User: The target is an OsmC family protein from Pseudomonadota.

Target sequence: MELVLIGTGGCSAFDVVHILEKGREAIEDCVVELDADRAETDPKVFTRIHMHFIVKGRALSHDKVKRAIDLSIEKYCSASAMMAKTATITHDFEVVETGAQ

Starting binder sequence: SIPIYIIVNLDEEAIKALLKKEDEIKEMMKSMAKDKLGKDATVEVEASSGNQLIITITINDDN

This is the structural model for those sequences.
């Protein structure tokens, strides 16, 4: 189960980077912080997963970052879709500006 | 190159189990980077505490 959780984070991070680069956004860094709870008894499946994205770059569009995350989780990441059948998945994000001259 | 950080917050037993699977984590991330981005990746896995694992992925552009 832990490997699938890490795969979900990786899958989403790579999707976000890919989508933003295709949209010609100047992304420089992507952080995905994963927090999860598990059931107390066997099988100890994940019951709650929270994904906090920190997307860093120059003049990034907040709306495009939000859309990239939403698209990844809703359409492109099969691991997150599978996890959502047994866990409550939540996410949020922040955009960090790295160079405005 | 774009660094990607995956920060995993779990209980201590889960972090210990993941550390035993370091090579599997690295291979999974490298494979995924190739599949989704068409690029090679360097992957590091490190426990920053008993409840946190940090996976650092550096996407390599061809130079």
């Amino acid at each position: 189960m832990e490997l699938v959780l890490i795969g979900t984070g990786g899958c989403s991070a790579f999707d976000v980077v890919h989508i933003l680069e295709k949209g010609r956004e100047a992304i420089e860094d992507c952080v995905v912080e994963l927090d999860a709870d598990r059931a107390e008894t066997d099988p100890k499946v994940f019951t709650r997963i929270h994904m906090h994205f920190i997307v860093k770059g120059r003049a990034l569009s907040h709306d495009k970052v939000k859309r990239a995350i939403d698209l990844s989780i809703e359409k492109y990441c099969s691991a997150s879709a599978m996890m959502a059948k047994t866990a409550t998945i939540t996410h949020d994000f922040e955009v960090v500006e790295t160079g405005a001259q | 190159s774009i660094p990607i950080y995956i920060i995993v917050n779990l209980d201590e037993e889960a972090i210990k189990a993941l550390l035993k699977k370091e090579d599997e984590i690295k291979e999974m991330m490298k494979s995924m980077a190739k599949d989704k981005l068409g690029k090679d990746a360097t992957v590091e896995v490190e426990a920053s505490s008993g409840n946190q694992l940090i996976i650092t992925i550096t996407i390599n552009d061809d130079n």

Model: All structures and binding effects here are computed rather than measured, so they may be mistaken.

User: How would L37I change the binder's engagement with the target?

Model: Predicted engagement stays about the same. This residue on the binder's helix trades contact with the target's H18 for F14, an apparently even exchange between similar hydrophobic side chains. The starting design remains the running best.

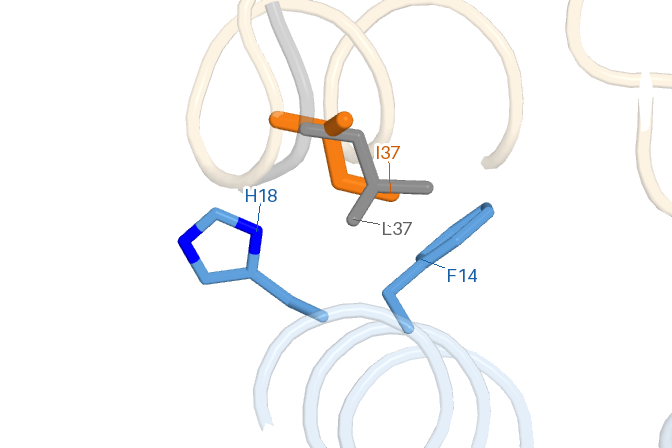
L37I beside the target's F14 and H18, with the old side chain gray, the new one orange and target residues blue. The close-ups each come from a single predicted structure, whose polar contacts are dashed; the description keeps to bonds found in a majority of the models.

User: Explain what P3H does to binding.

Model: It enhances predicted binding, so P3H joins the running best. Position 3, in the binder's first strand, keeps its backbone hydrogen bond to the target's C30 and adds one to E28. Proline lacks a backbone NH, so replacing it probably extends the strand pairing. The gain comes even though the binder's D11 loses its salt bridge to the target's R38.

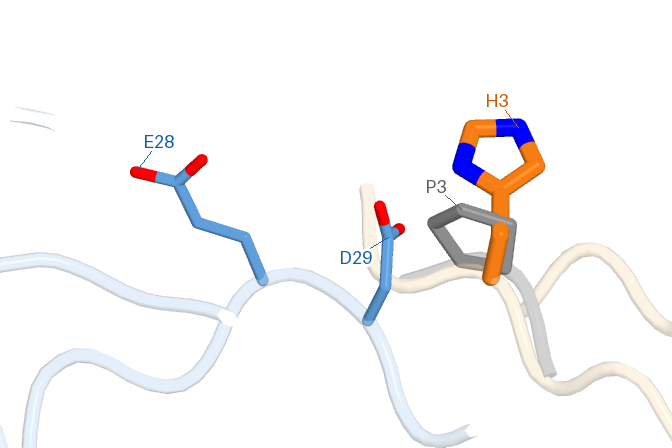
P3H near the target's E28 and D29.

User: Is K39R something I'd regret ordering, binding-wise?

Model: Not really; predicted binding is unchanged. In this binder loop, lysine has no steady target contact, while arginine forms a salt bridge with the target's E21. The pairing brings no clear benefit, so K39 stays.

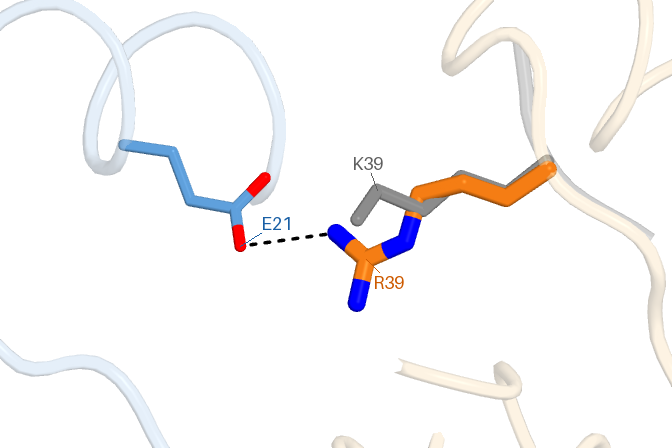
K39R near the target's E21.

User: Does S48K reduce affinity?

Model: No, computed affinity seems steady. Neither residue at this position in the binder's second strand makes lasting contact with the target, and the mutation is left out.

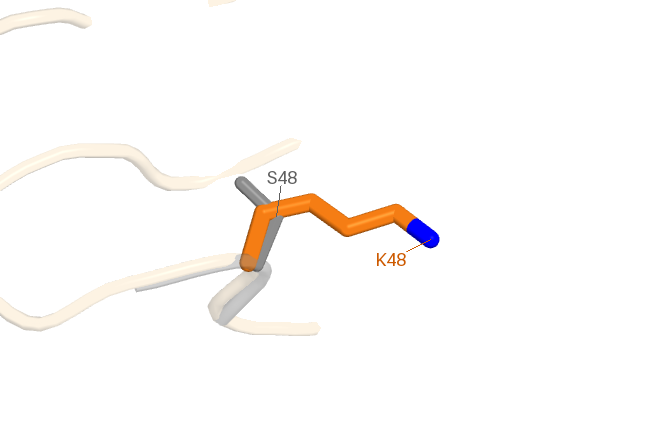
S48K, with no target residue close enough to draw.

User: Tell me whether the I54V candidate gains or loses affinity.

Model: Neither, in the prediction. This position in the binder's third strand has no steady target contact before or after shortening. I54 stays.

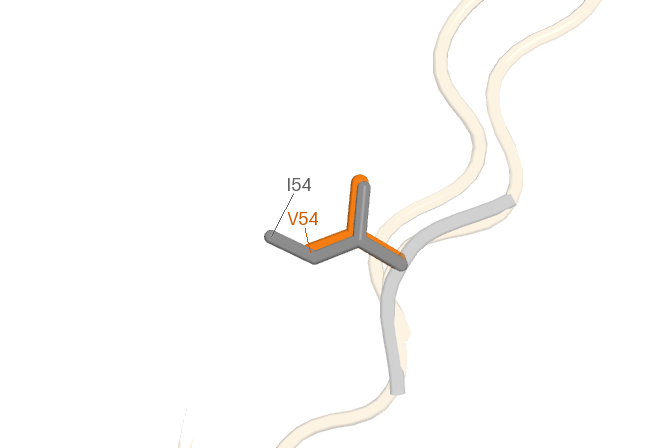
I54V, with no target residue within drawing range.

User: How would V8I change engagement?

Model: Modelled engagement is essentially unchanged. The binder's first-strand V8 touches the target's I6, and isoleucine also reaches L5 and L34. The extra hydrophobic contact gives no clear advantage, so valine stays.

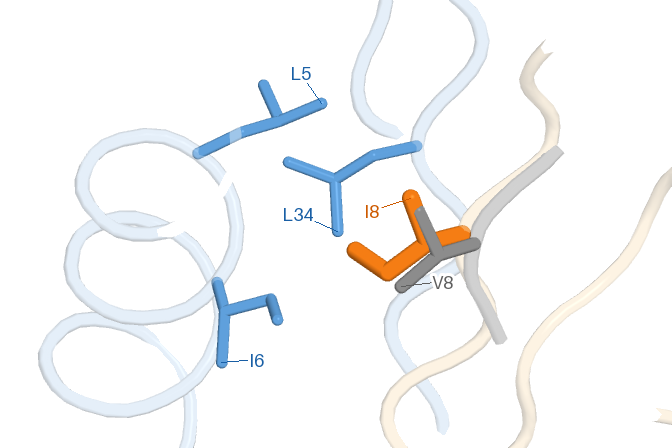
V8I among the target's L5, I6 and L34.

User: Explain what L18K does to binding.

Model: It impairs predicted binding and is dropped. On the binder's helix, L18 rests against the target's E2 and I6. Lysine gains a salt bridge to E2 but loses I6, while the binder's L10 loses the target's L5 and F46. The charge pair probably cannot repay the disrupted hydrophobic packing.

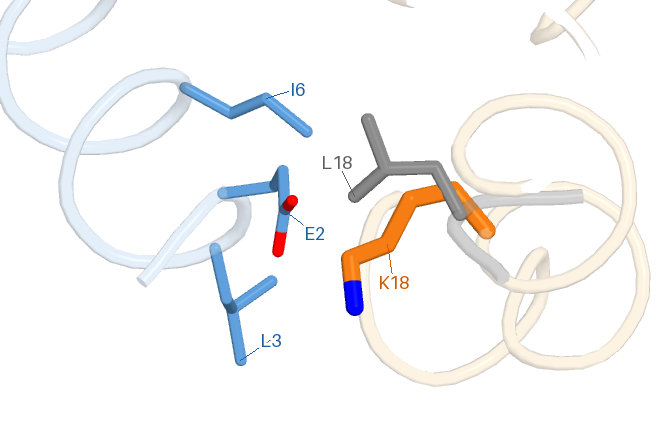
L18K beside the target's E2, L3 and I6.

User: Would I regret ordering K36E?

Model: Not really; expected binding is about the same. The binder's helical K36 touches the target's C11, F14 and D15, forming a salt bridge with D15. Glutamate keeps the F14 contact but puts like charges together at D15. Elsewhere, the binder's N9 gains a backbone hydrogen bond to the target's A36 and the D11 bridge to R38 returns, which may compensate. K36 stays.

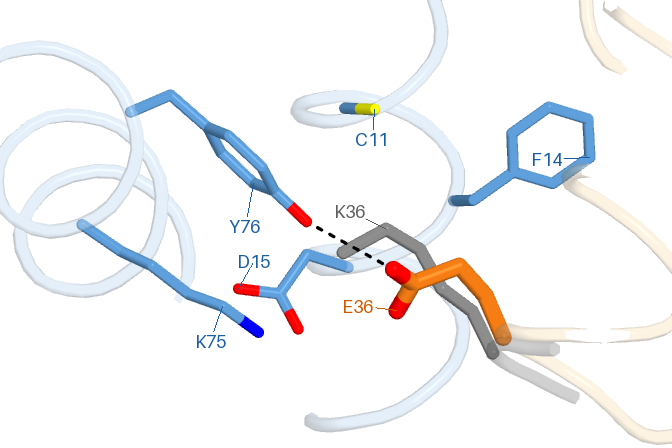
K36E with the target's C11, F14, D15, K75 and Y76.

User: Does I4M reduce affinity?

Model: No, predicted affinity holds steady. The binder's first-strand I4 lies against the target's F14 and V17. Methionine, also hydrophobic, keeps both and adds A13, without displacing the running best.

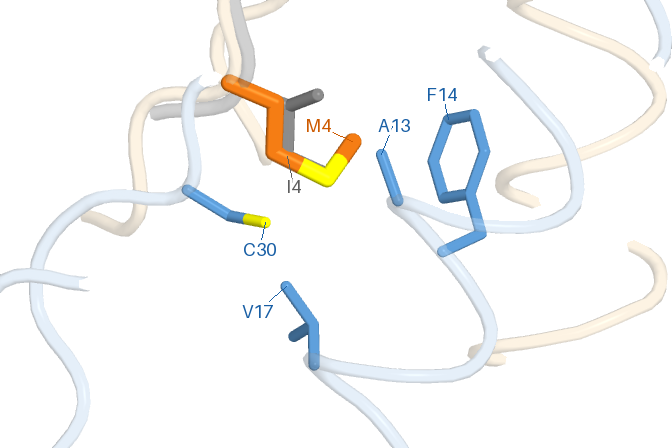
I4M facing the target's A13, F14, V17 and C30.

User: Does the I4V candidate gain or lose affinity?

Model: Neither; computed affinity is similar. The shorter valine keeps the target's F14 but no longer reaches V17, suggesting some freedom in side-chain size. I4 stays.

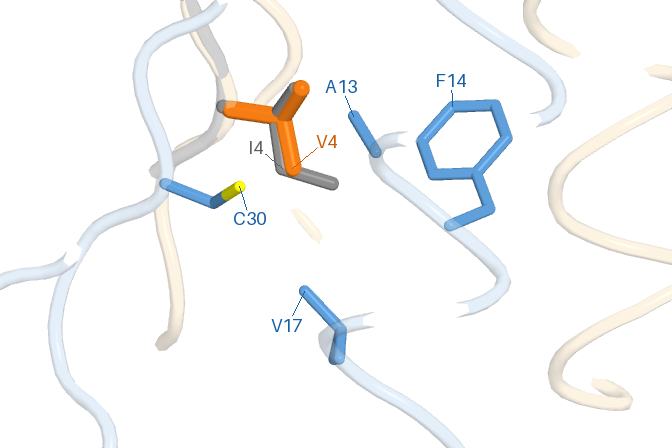
I4V facing the target's A13, F14, V17 and C30.

User: How would H3L change engagement?

Model: It leaves predicted engagement about level, and H3 stays. Leucine preserves the backbone hydrogen bonds to the target's E28 and C30. This supports the idea that P3H helps by removing proline, with little owed to histidine's ring.

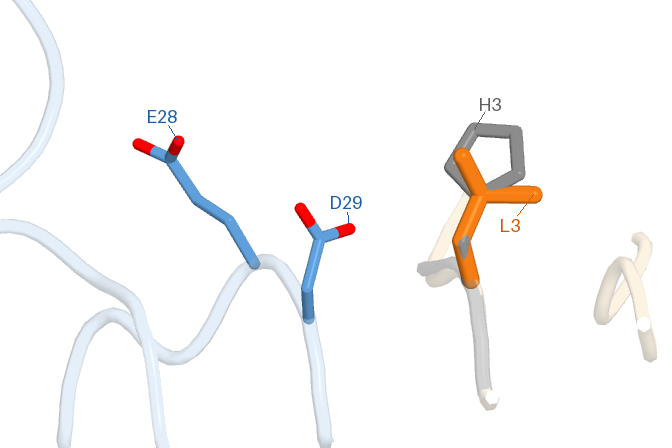
H3L near the target's E28 and D29.

User: Explain what V8Y does to binding.

Model: Modelled binding hardly changes. Tyrosine keeps contact with the target's I6, hydrogen-bonds to its backbone and reaches L5, G9 and L34. Neighboring binder residues both gain and lose contacts. As with isoleucine, more bulk brings no clear benefit, so V8 stays.

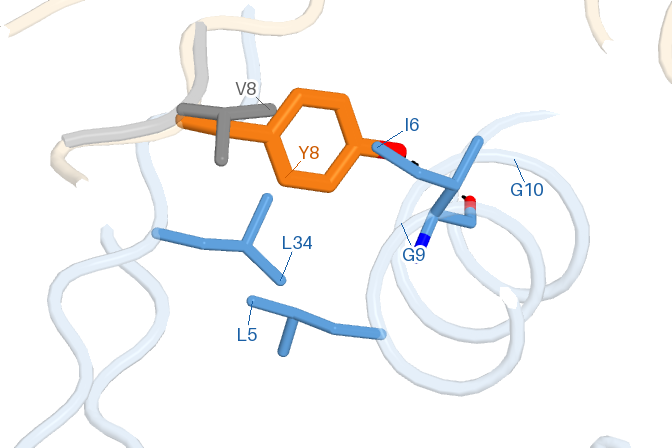
V8Y among the target's L5, I6, G9, G10 and L34.

User: Is L37V an order I'd regret?

Model: Not really; predicted binding is comparable. In the running best, L37 touches the target's F14, V17 and H18, while valine reaches only H18. The position seems tolerant of smaller hydrophobic residues, though leucine is kept.

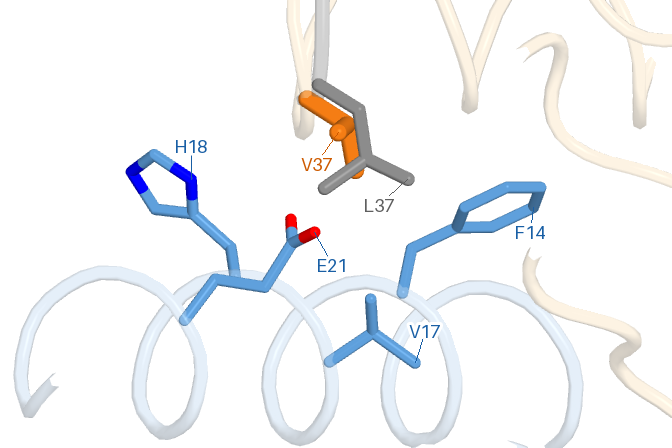
L37V beside the target's F14, V17, H18 and E21.

User: Does Y5T reduce affinity?

Model: No, expected affinity is steady. Threonine loses contact with the target's D29 but keeps V31 and the backbone hydrogen bonds to C30 and V32. Strand pairing probably matters more here than the aromatic ring. Y5 stays.

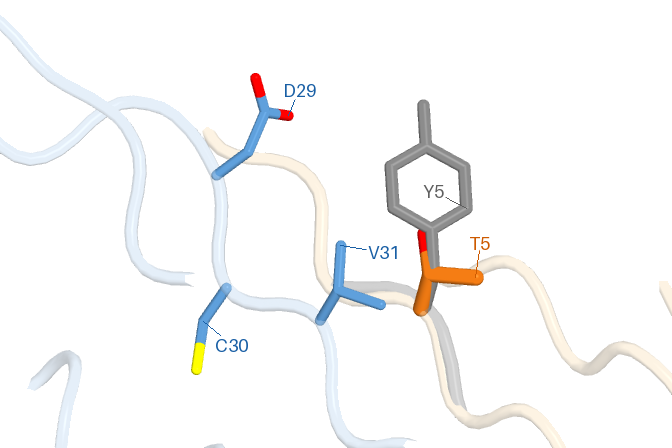
Y5T alongside the target's D29, C30 and V31.

User: Tell me whether the I4D candidate gains or loses affinity.

Model: It loses predicted affinity and is dropped. Aspartate touches the target's F14 but not V17, and the binder's K21 and I25 lose the target's L3. Since valine gives up V17 without penalty, the likelier problem is a charge on this hydrophobic patch, perhaps along with aspartate's poor fit in strands.

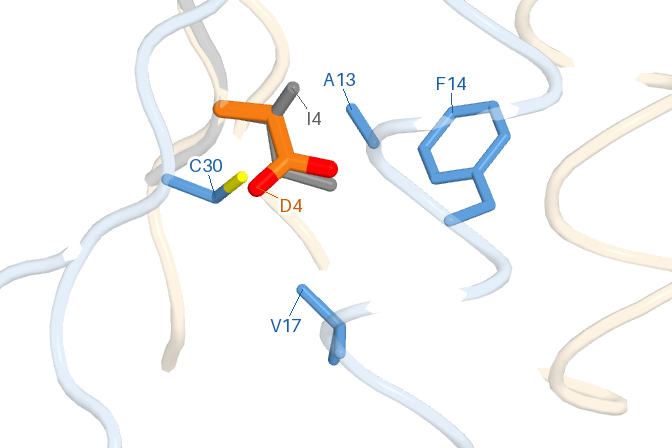
I4D facing the target's A13, F14, V17 and C30.

User: How would L10R change engagement?

Model: Computed engagement stays about the same. L10, in the loop after the binder's first strand, touches the target's E2, L5 and F46. Arginine keeps L5, forms a salt bridge with E2 and hydrogen-bonds to the A36 backbone, but loses F46 and sits against the like-charged R38. These effects may cancel, and it is not kept.

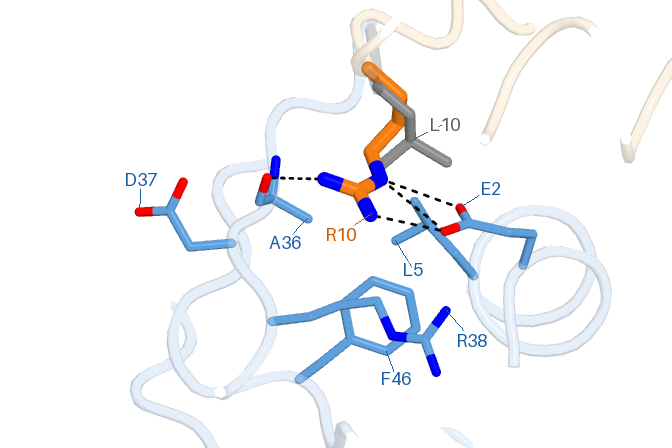
L10R with the target's E2, L5, A36, D37, R38 and F46.

User: Explain what L10I does to binding.

Model: It enhances predicted binding and joins P3H in the running best. Isoleucine keeps the target's F46 and exchanges E2 and L5 for A36 and R38. The binder's N9 gains a backbone hydrogen bond to A36, and its D11 regains the salt bridge with R38. The branched, uncharged side chain may seat this loop better, though those bonds also appear with K36E without a net gain.

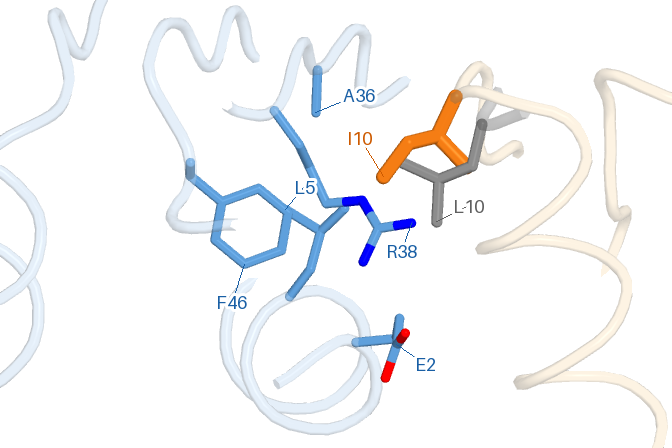
L10I with the target's E2, L5, A36, R38 and F46.

User: Would I regret ordering I2V?

Model: Not really; modelled binding is unchanged. At the start of the binder's first strand, I2 touches the target's V17 and E21. Valine keeps only V17, which appears sufficient. I2 stays.

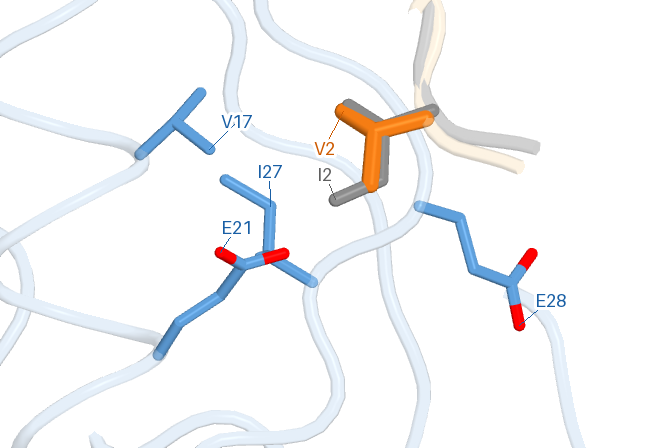
I2V near the target's V17, E21, I27 and E28.

User: Does D11V reduce affinity?

Model: Yes, predicted affinity falls, so D11 stays. Valine loses the salt bridge to the target's R38 and makes no steady contact of its own. The binder's N9 and I10 also lose their hold on the target's A36, suggesting that aspartate helps anchor this loop.

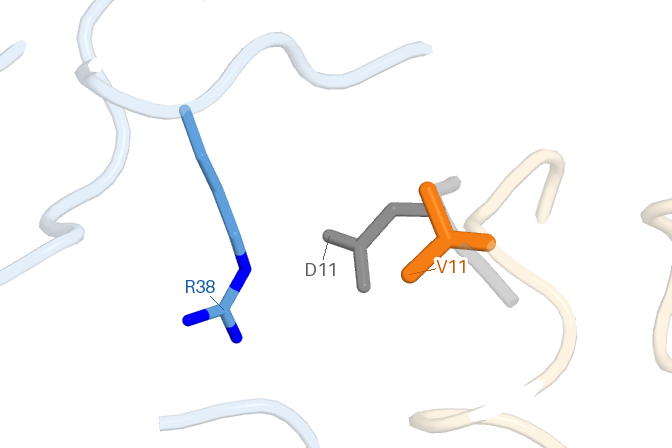
D11V near the target's R38.

User: Which design comes out best overall?

Model: P3H/L10I, which has a confidently modelled interface and is predicted to bind better than the starting design.

Final binder sequence: SIHIYIIVNIDEEAIKALLKKEDEIKEMMKSMAKDKLGKDATVEVEASSGNQLIITITINDDN

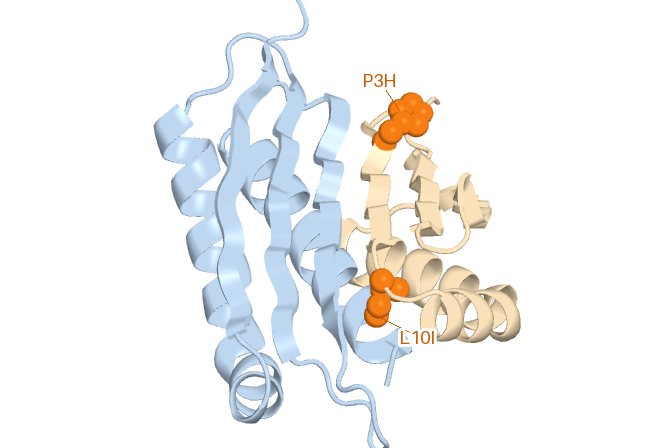
The final complex, with the target pale blue, the binder pale orange and the side chains that differ from the start as orange spheres.

User: What does this target want from a binder?

Model: The predictions favor a strand that pairs through binder positions 3, 5, 7 and 9 with the target's backbone from E28 to A36. Histidine or leucine suits position 3 better than proline, and tyrosine or threonine serves at 5.

They also favor hydrophobic side chains against the target's helical surface: isoleucine, methionine or valine at binder position 4 by F14, and leucine at 18 by I6. The binder's M28, M29 and M32 cover the target's stretch from I6 to F14, though no candidate tests them. In the binder's loop, the preferred pair is isoleucine at 10, against the target's A36, R38 and F46, and aspartate at 11, opposite R38.

Binder positions 2, 8 and 37 tolerate the hydrophobic replacements tried, and charge changes at 36 and 48 make little predicted difference. The changes to avoid are proline at 3, aspartate at 4, lysine at 18 and valine at 11. Extra bulk or a new salt bridge alone is no assurance of better predicted binding.